# Substitutions in a nanobody against a Planctomycetia PIN domain-containing protein

Target, a PIN domain-containing protein from Planctomycetia: MNWSLIDPGVIRTWIICETGSRWLAAVRRFGPEMFPTDLIPKVASARQDEILATLNLSEPSIVLREVRRDSLAAHCDSLARSTASDPQTLQIIACHQLTLREQWCLTPFPVAAMIQHPEELPRLTHMIHLHFARWTQSID

Starting nanobody, numbered sequentially along the chain: EVQLVESGGGLVQAGGSLRLFCAASGFVSDDDDVAWLRQAPGKRREWVALIGADGFAQYADSVKDRFTISRDNAKNTVSLQMNSLKPEDTAIYFCARITVSNRILWGQGTQVTVSS

A model of the two together, with the target as the first chain:
Amino acid sequence: MNWSLIDPGVIRTWIICETGSRWLAAVRRFGPEMFPTDLIPKVASARQDEILATLNLSEPSIVLREVRRDSLAAHCDSLARSTASDPQTLQIIACHQLTLREQWCLTPFPVAAMIQHPEELPRLTHMIHLHFARWTQSID
Amino acid sequence: EVQLVESGGGLVQAGGSLRLFCAASGFVSDDDDVAWLRQAPGKRREWVALIGADGFAQYADSVKDRFTISRDNAKNTVSLQMNSLKPEDTAIYFCARITVSNRILWGQGTQVTVSS
């Protein structure tokens, strides 16, 4: 017998916005290491204009954004809208060949990390666990 | 209303193998992700494996290289092949279908007992 059609305490979603599939592949490779064992890891891709519509506000999520010079302004607009309405979402920036000046344009937003290479993802494991632990206790 | 029914559980000696099946009683979307979870007595439920709509499989470290999840969308079934079973694998195993909106449809569970 099916006891629940909605269980927002068990699913944790990565939303990957990138050109190509480099970051999706990395999250799939490192994902099991970065998730607590009592949570179901789910990974989805989204175009930049789909990120907000893809978010489920009843569940904690991580959004990883590959930001290029030509997409910087669009991500800033999206981040401004996200920070006003979604404290359950951890924002991670994957910088693609951004200068330090370009990276500083992102600092006004509550971005949890800015990284450049997929091999840096495991270094974020503690931050991710803290984020999910905070929201897990609110389900009680 | 659609129900998930697990089968294939039972008693097996350590080192043995079992194959679990999860079947839907009605229509389900090929876009659903499907996961297996397990719960041993007195322990927290833990995720075991997930197979995405695109066929990509992920596994918990504790079962990696021993368990294989696969799906057959034509039959609306998902299976979990469990090899090299250990007493620590003893648990009730649940399948779950996860919609694109993250709603979860749970099965009732099937008991797996691995004797030493």

All structures were computed, and every statement about binding is a prediction drawn from a modeled interface rather than a measurement.

## Trial 1: G52A + F56D

G52A + F56D gave a far poorer predicted binder than the starting nanobody, which remained the working design. In the binder's CDR2, Phe56 had rested against target Arg28, while Gly52 had made no steady contact. The variant exchanged the ring for a carboxylate and added a methyl group nearby. It could not be placed reliably on the target, so neither substitution could be singled out.

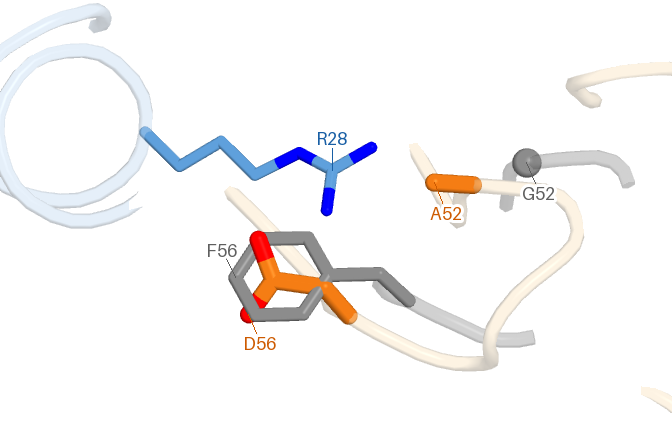
G52A + F56D near target Arg28, with old side chains in gray, new ones in orange and target residues in blue. In every panel, a dashed line is a polar contact in that particular model; some don't hold up in repeat predictions, and the text doesn't count them.

## Trial 2: S101P + N102F + I104L

S101P + N102F + I104L, all in CDR3, was predicted to destabilize the complex greatly and was dropped. Binder Asn102 had lain against target Ile11 and hydrogen-bonded to Thr13, Lys42 and Glu59. Binder Ile104 had met target Ile11 and bonded backbone to backbone with Leu5, while binder Ser101 had grazed target Asn56. No dependable binding mode emerged. A phenyl ring cannot replace the hydrogen bonds of an amide, although proline may also have distorted the loop.

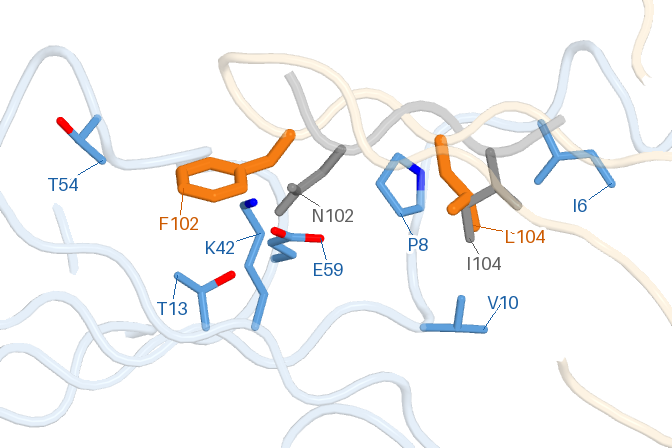
N102F + I104L, with target residues including Ile6, Thr13, Lys42 and Glu59.

## Trial 3: L50D + F56T

The L50D + F56T variant was expected to be a much weaker binder and was not kept. Binder Leu50 had lightly touched target Ile40 and Pro41, and threonine removed the ring that lay against target Arg28. Placing a charge beside nonpolar residues may have been costly, but the variant's placement was too uncertain to show this.

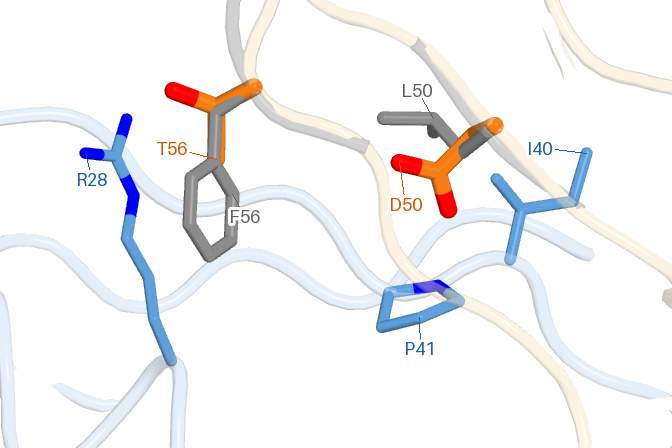
L50D + F56T laid onto the working design's pose, near target Arg28, Ile40 and Pro41.

## Trial 4: Q58Y + Y59F

Q58Y + Y59F gave a better predicted binder, which became the working design. In CDR2, Gln58 had only skimmed target Arg28, Pro32 and Pro41, whereas Tyr58 settled against target Arg28, Phe35 and Val43. Binder position 59 stayed in marginal contact with target Pro32. Elsewhere, binder Trp47 gained packing with target Phe35 and Thr37 and a hydrogen bond to the Pro36 backbone, while binder Asn102 lost its bond to target Glu59. The broad ring of Tyr58 plausibly covered this surface better, though the substitutions were not tested separately.

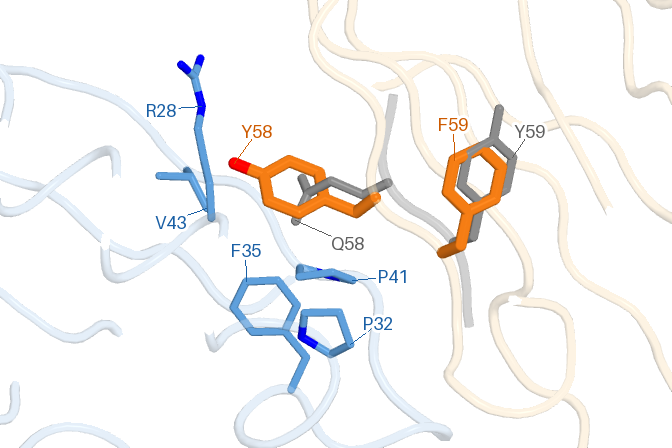
Q58Y + Y59F beside target Arg28, Pro32, Phe35, Pro41 and Val43.

## Trial 5: R103S

R103S was predicted to stabilize the complex and was carried forward. Arg103, in the binder's CDR3, had only brushed target Trp3, and Ser103 had no consistent partner on the target. The contacts did not explain the gain.

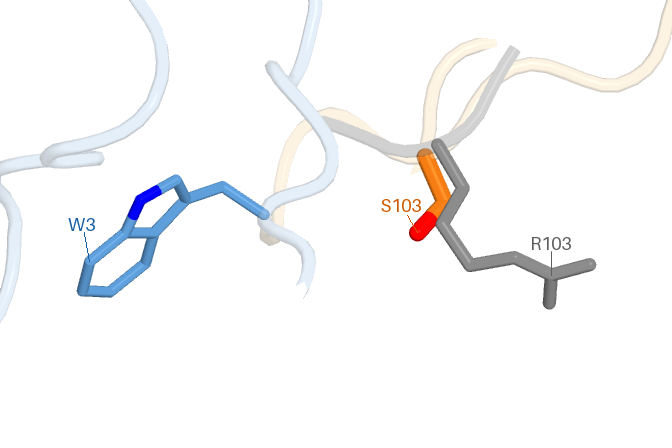
R103S near target Trp3.

## Trial 6: F56D

With F56D alone, the nanobody was expected to be a far weaker binder, so the working design kept Phe56. The ring's contact with target Arg28 was removed, and no convincing bound arrangement was found. Aspartate can pair with arginine, but the opposite charge was apparently not sufficient in this background.

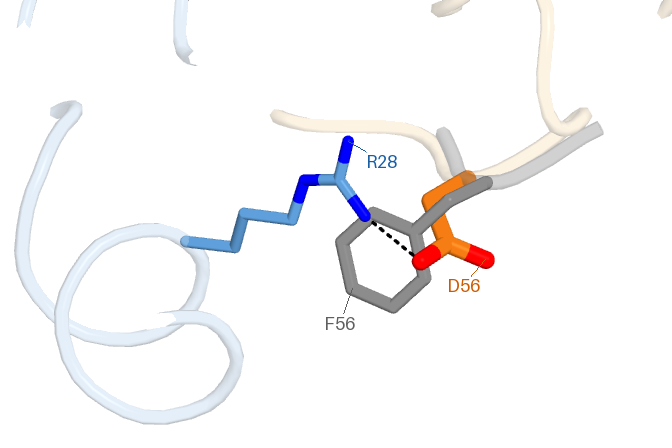
F56D beside target Arg28.

## Trial 7: F56D + T99G + S101R

F56D + T99G + S101R produced a much poorer predicted binder and was set aside. Besides removing the ring beside target Arg28, it altered binder Thr99, which had made a backbone hydrogen bond to target Lys42, and binder Ser101, which had just reached target Asn56. The variant had no reliable pose. Glycine may have loosened CDR3, and arginine may have been unwelcome near the target lysine.

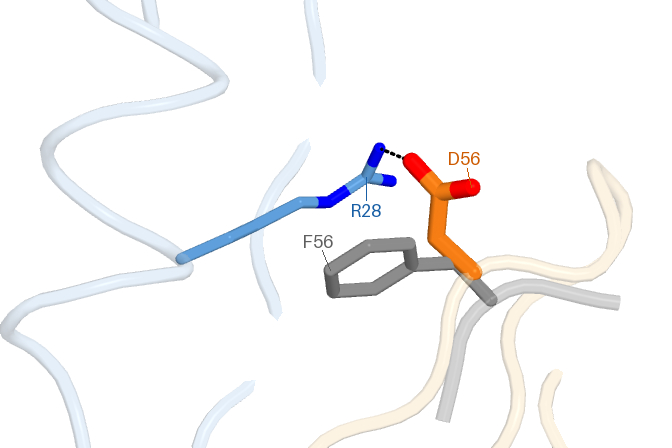
The F56D substitution of this variant, with target Arg28.

## Trial 8: D33N + A35I + N102K

D33N + A35I + N102K was predicted to destabilize the complex severely and was discarded. In the working design, Asn102 contacted target Ile11 and hydrogen-bonded to Lys42 and, once again, Glu59. In CDR1, Asp33 had grazed target Lys42, and Ala35 had no steady contact. The variant could not be positioned with confidence. Removing an acid and adding a lysine near target Lys42 may have upset the local charge balance.

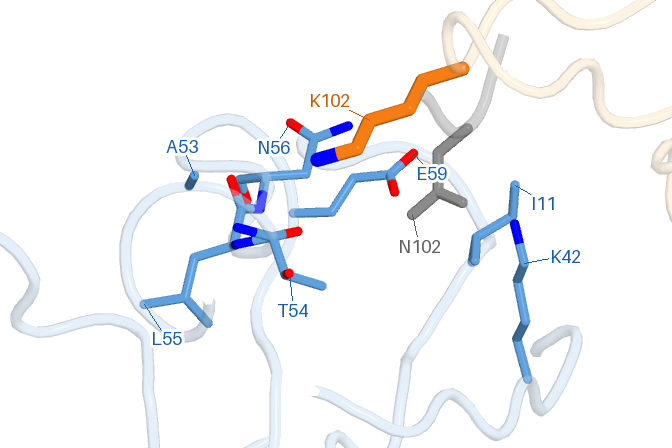
N102K laid onto the working design's pose, among target residues including Ile11, Lys42 and Glu59.

## Trial 9: D54Q

D54Q made the nanobody a far poorer predicted binder, and Asp54 was retained. This CDR2 residue had formed a salt bridge with target Arg28. Glutamine is longer and uncharged, and the variant lacked a credible binding mode. As the only substitution, it suggested that the charge pair was an important anchor.

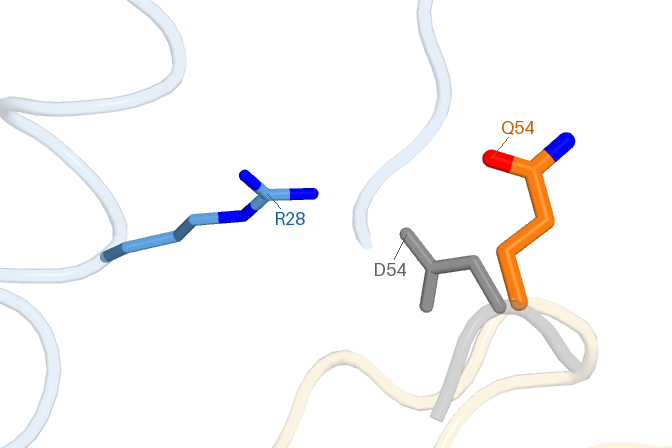
D54Q beside target Arg28.

## Trial 10: N102Y

The N102Y variant was expected to be a much weaker binder and was not adopted. Binder Tyr102 kept the contact with target Ile11, leaned on Lys42, Leu55 and Asn56, and hydrogen-bonded to the Thr54 backbone. Binder Asp33 also gained a salt bridge with target Lys42, binder Tyr58 a hydrogen bond to target Arg28, and binder Phe94 packing with target Trp3. However, the asparagine's hydrogen bonds to target Lys42 and Glu59 disappeared, as did the backbone bond from binder Thr99 to target Lys42. That polar network seemed to matter more than the added contacts.

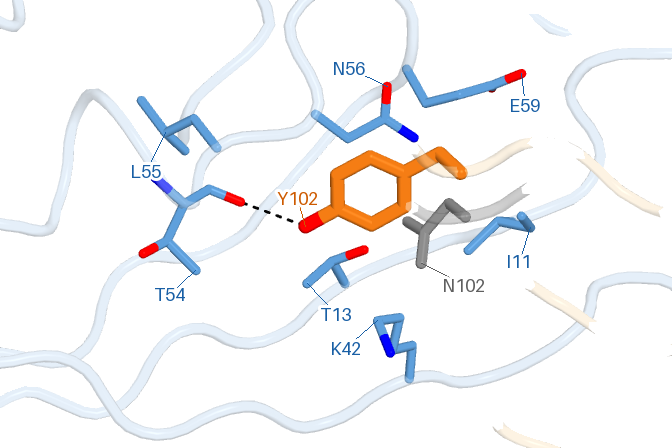
N102Y among target Ile11, Thr13, Lys42, Thr54, Leu55, Asn56 and Glu59.

## Trial 11: Y58D + I98F + N102F

Y58D + I98F + N102F was predicted to destabilize the complex greatly, leaving the working design unchanged. Binder Ile98 had nestled against target Ile11 and Ile40, while Tyr58, in the current working design's model, only skimmed target Pro32 and Val43. No trustworthy pose was obtained. The new rings may have crowded target Ile11, and Phe102 could not supply the asparagine's side-chain hydrogen bonds.

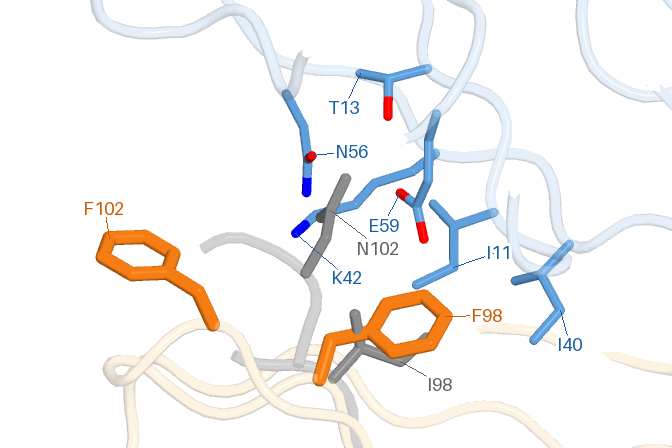
I98F + N102F laid onto the working design's pose, with target residues including Ile11, Ile40, Lys42 and Glu59.

## Trial 12: F56E + Y58Q

A far poorer predicted binder resulted from F56E + Y58Q, and it was dropped. The binder lost the ring against target Arg28 and the one near target Pro32 and Val43, and its placement became uncertain. Restoring Gln58 may have undone the gain of trial 4, but its effect could not be separated from that of Glu56.

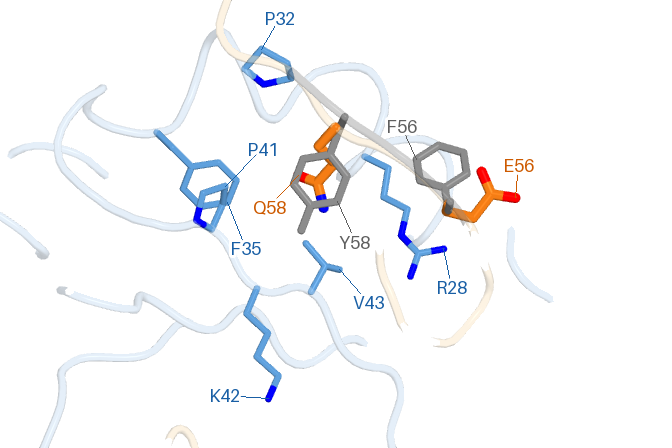
F56E + Y58Q, with target residues including Arg28, Pro32, Phe35 and Val43.

## Trial 13: D54W + Y58E + N102Y

The D54W + Y58E + N102Y variant was expected to be a far weaker binder and was discarded. It removed the salt bridge from binder Asp54 to target Arg28, put an acid near target Pro32 and Val43, and replaced the hydrogen-bonding binder Asn102. No reliable complex was modeled. The result agreed with the single substitutions at binder positions 54 and 102.

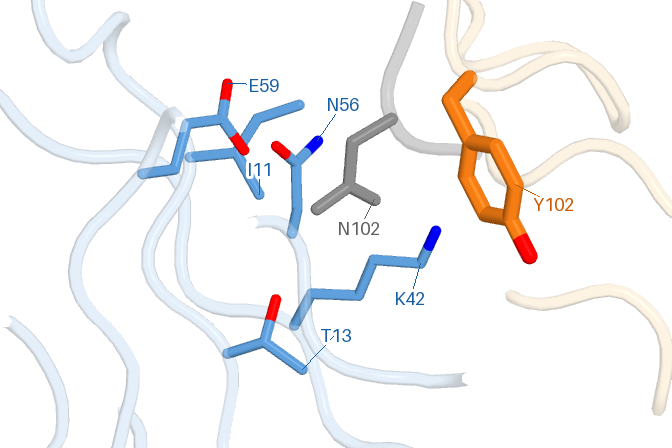
N102Y laid onto the working design's pose, near target Ile11, Thr13, Lys42, Asn56 and Glu59.

## Trial 14: I98L + V100I

I98L + V100I gave a much poorer predicted binder and was not kept. Binder Ile98 had fitted against target Ile11 and Ile40, whereas binder Val100 had only brushed target Lys42. Both substitutions were conservative, yet the variant found no convincing pose. The branching of Ile98 may have mattered, although no trial isolated it.

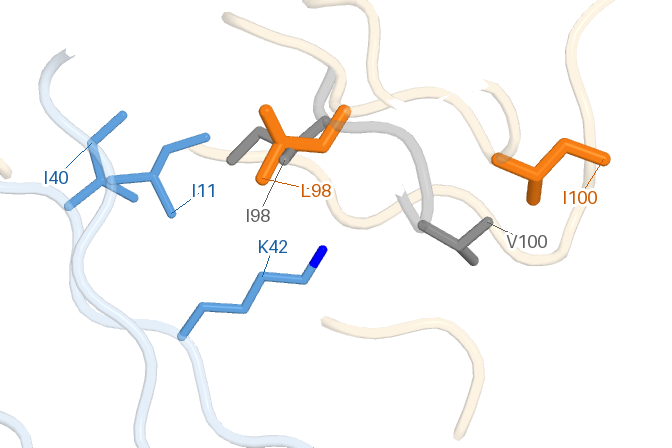
I98L + V100I laid onto the working design's pose, near target Ile11, Ile40 and Lys42.

## Trial 15: Y58E + N102D

Y58E + N102D was predicted to destabilize the complex severely and was set aside. Binder Asp102 preserved the shape of asparagine but lacked its hydrogen-bond donor and might have repelled target Glu59. Binder Glu58 brought a charge toward the nonpolar target Pro32 and Val43. Without a dependable pose, both explanations remained tentative.

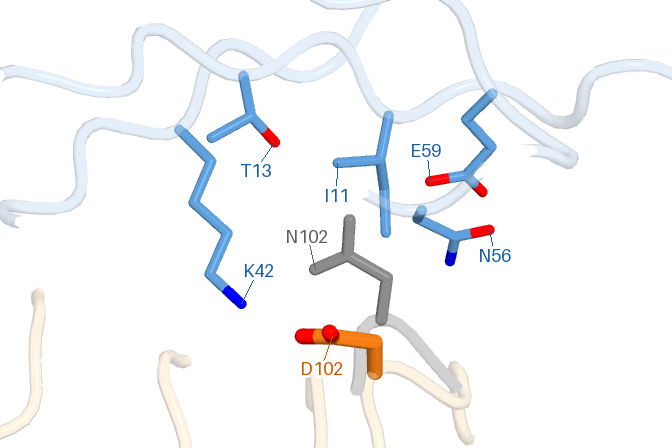
N102D laid onto the working design's pose, near target Ile11, Thr13, Lys42, Asn56 and Glu59.

## Trial 16: G52A + F56D + V100I

The G52A + F56D + V100I variant was expected to be a stronger binder and became the working design. Binder Asp56 lay against target Arg28, as Phe56 had, and added a salt bridge to it. Binder Ala52 now grazed the same arginine, while Ile100, like Val100, only brushed target Lys42. Binder Tyr58 gained a hydrogen bond to the backbone of target Val43.

The new charge pair probably helped, but only in context: F56D had fared far worse alone, as had G52A + F56D in the starting nanobody and V100I alongside I98L. The contacts did not reveal why this combination differed.

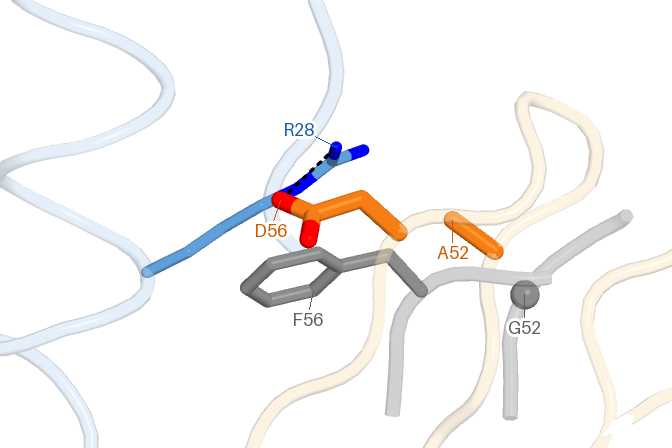
G52A + F56D beside target Arg28.

## Trial 17: L50F + A52E + S103A

L50F + A52E + S103A yielded a far poorer predicted binder, and the working design stood. Binder Leu50 had lightly touched target Ile40 and Pro41, and binder Ala52 and Ser103 had just reached target Arg28 and Ile6, respectively. The variant could not be placed reliably. The larger CDR2 side chains may have lacked room, but such faint contacts gave little evidence.

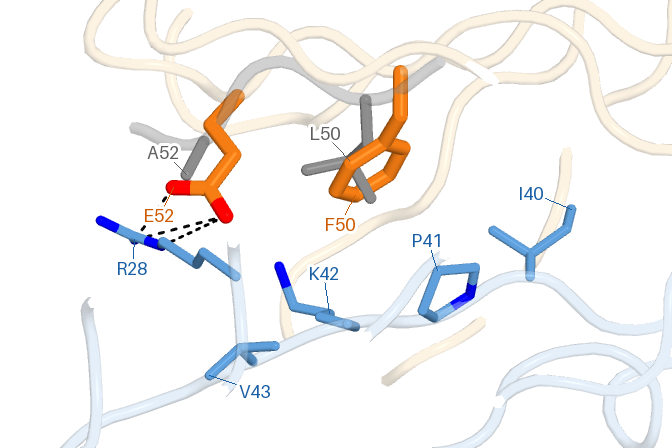
L50F + A52E near target Arg28, Ile40, Pro41, Lys42 and Val43.

## Final design: G52A + F56D + Q58Y + Y59F + V100I + R103S

The best design overall came from trial 16: EVQLVESGGGLVQAGGSLRLFCAASGFVSDDDDVAWLRQAPGKRREWVALIAADGDAYFADSVKDRFTISRDNAKNTVSLQMNSLKPEDTAIYFCARITISNSILWGQGTQVTVSS

It was a far better predicted binder than the starting nanobody, and its interface was modeled with moderate confidence.

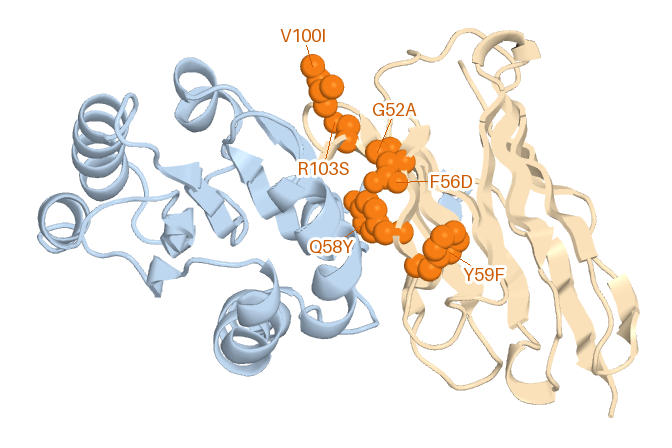
The whole final complex, with the target in pale blue, the binder in pale orange and side chains that differ from the start as orange spheres.

## What the predictions favored

Around target Arg28, the predictions favored aspartate at binder position 54. Position 56 accepted phenylalanine, with aspartate favored only alongside Ala52 and Ile100. Tyrosine, introduced together with Phe59, suited binder position 58, where it lay against target Arg28, Pro41 and Val43 and hydrogen-bonded to the backbone of that strand.

In CDR3, they favored a small, neutral amide at position 102, bonding to target Thr13, Lys42 and Glu59. Around it, the aliphatic binder residues Ile98 and Ile104 covered target Ile11, and the backbone of binder Thr99 held target Lys42.

The framework also carried part of the interface, although these positions were never varied. Binder Leu37 and Trp47 met target Ile40, binder Trp106 met target Trp3 and Leu5, and binder Arg44 paired with target Asp38.

The predictions most directly disfavored neutralizing binder Asp54, placing a bulky ring at position 102 and introducing Asp56 alone. Variants with acids at binder positions 50, 52 or 58, charged residues at 102, or replacements for Ile98 were also far poorer predicted binders, though each carried other substitutions as well.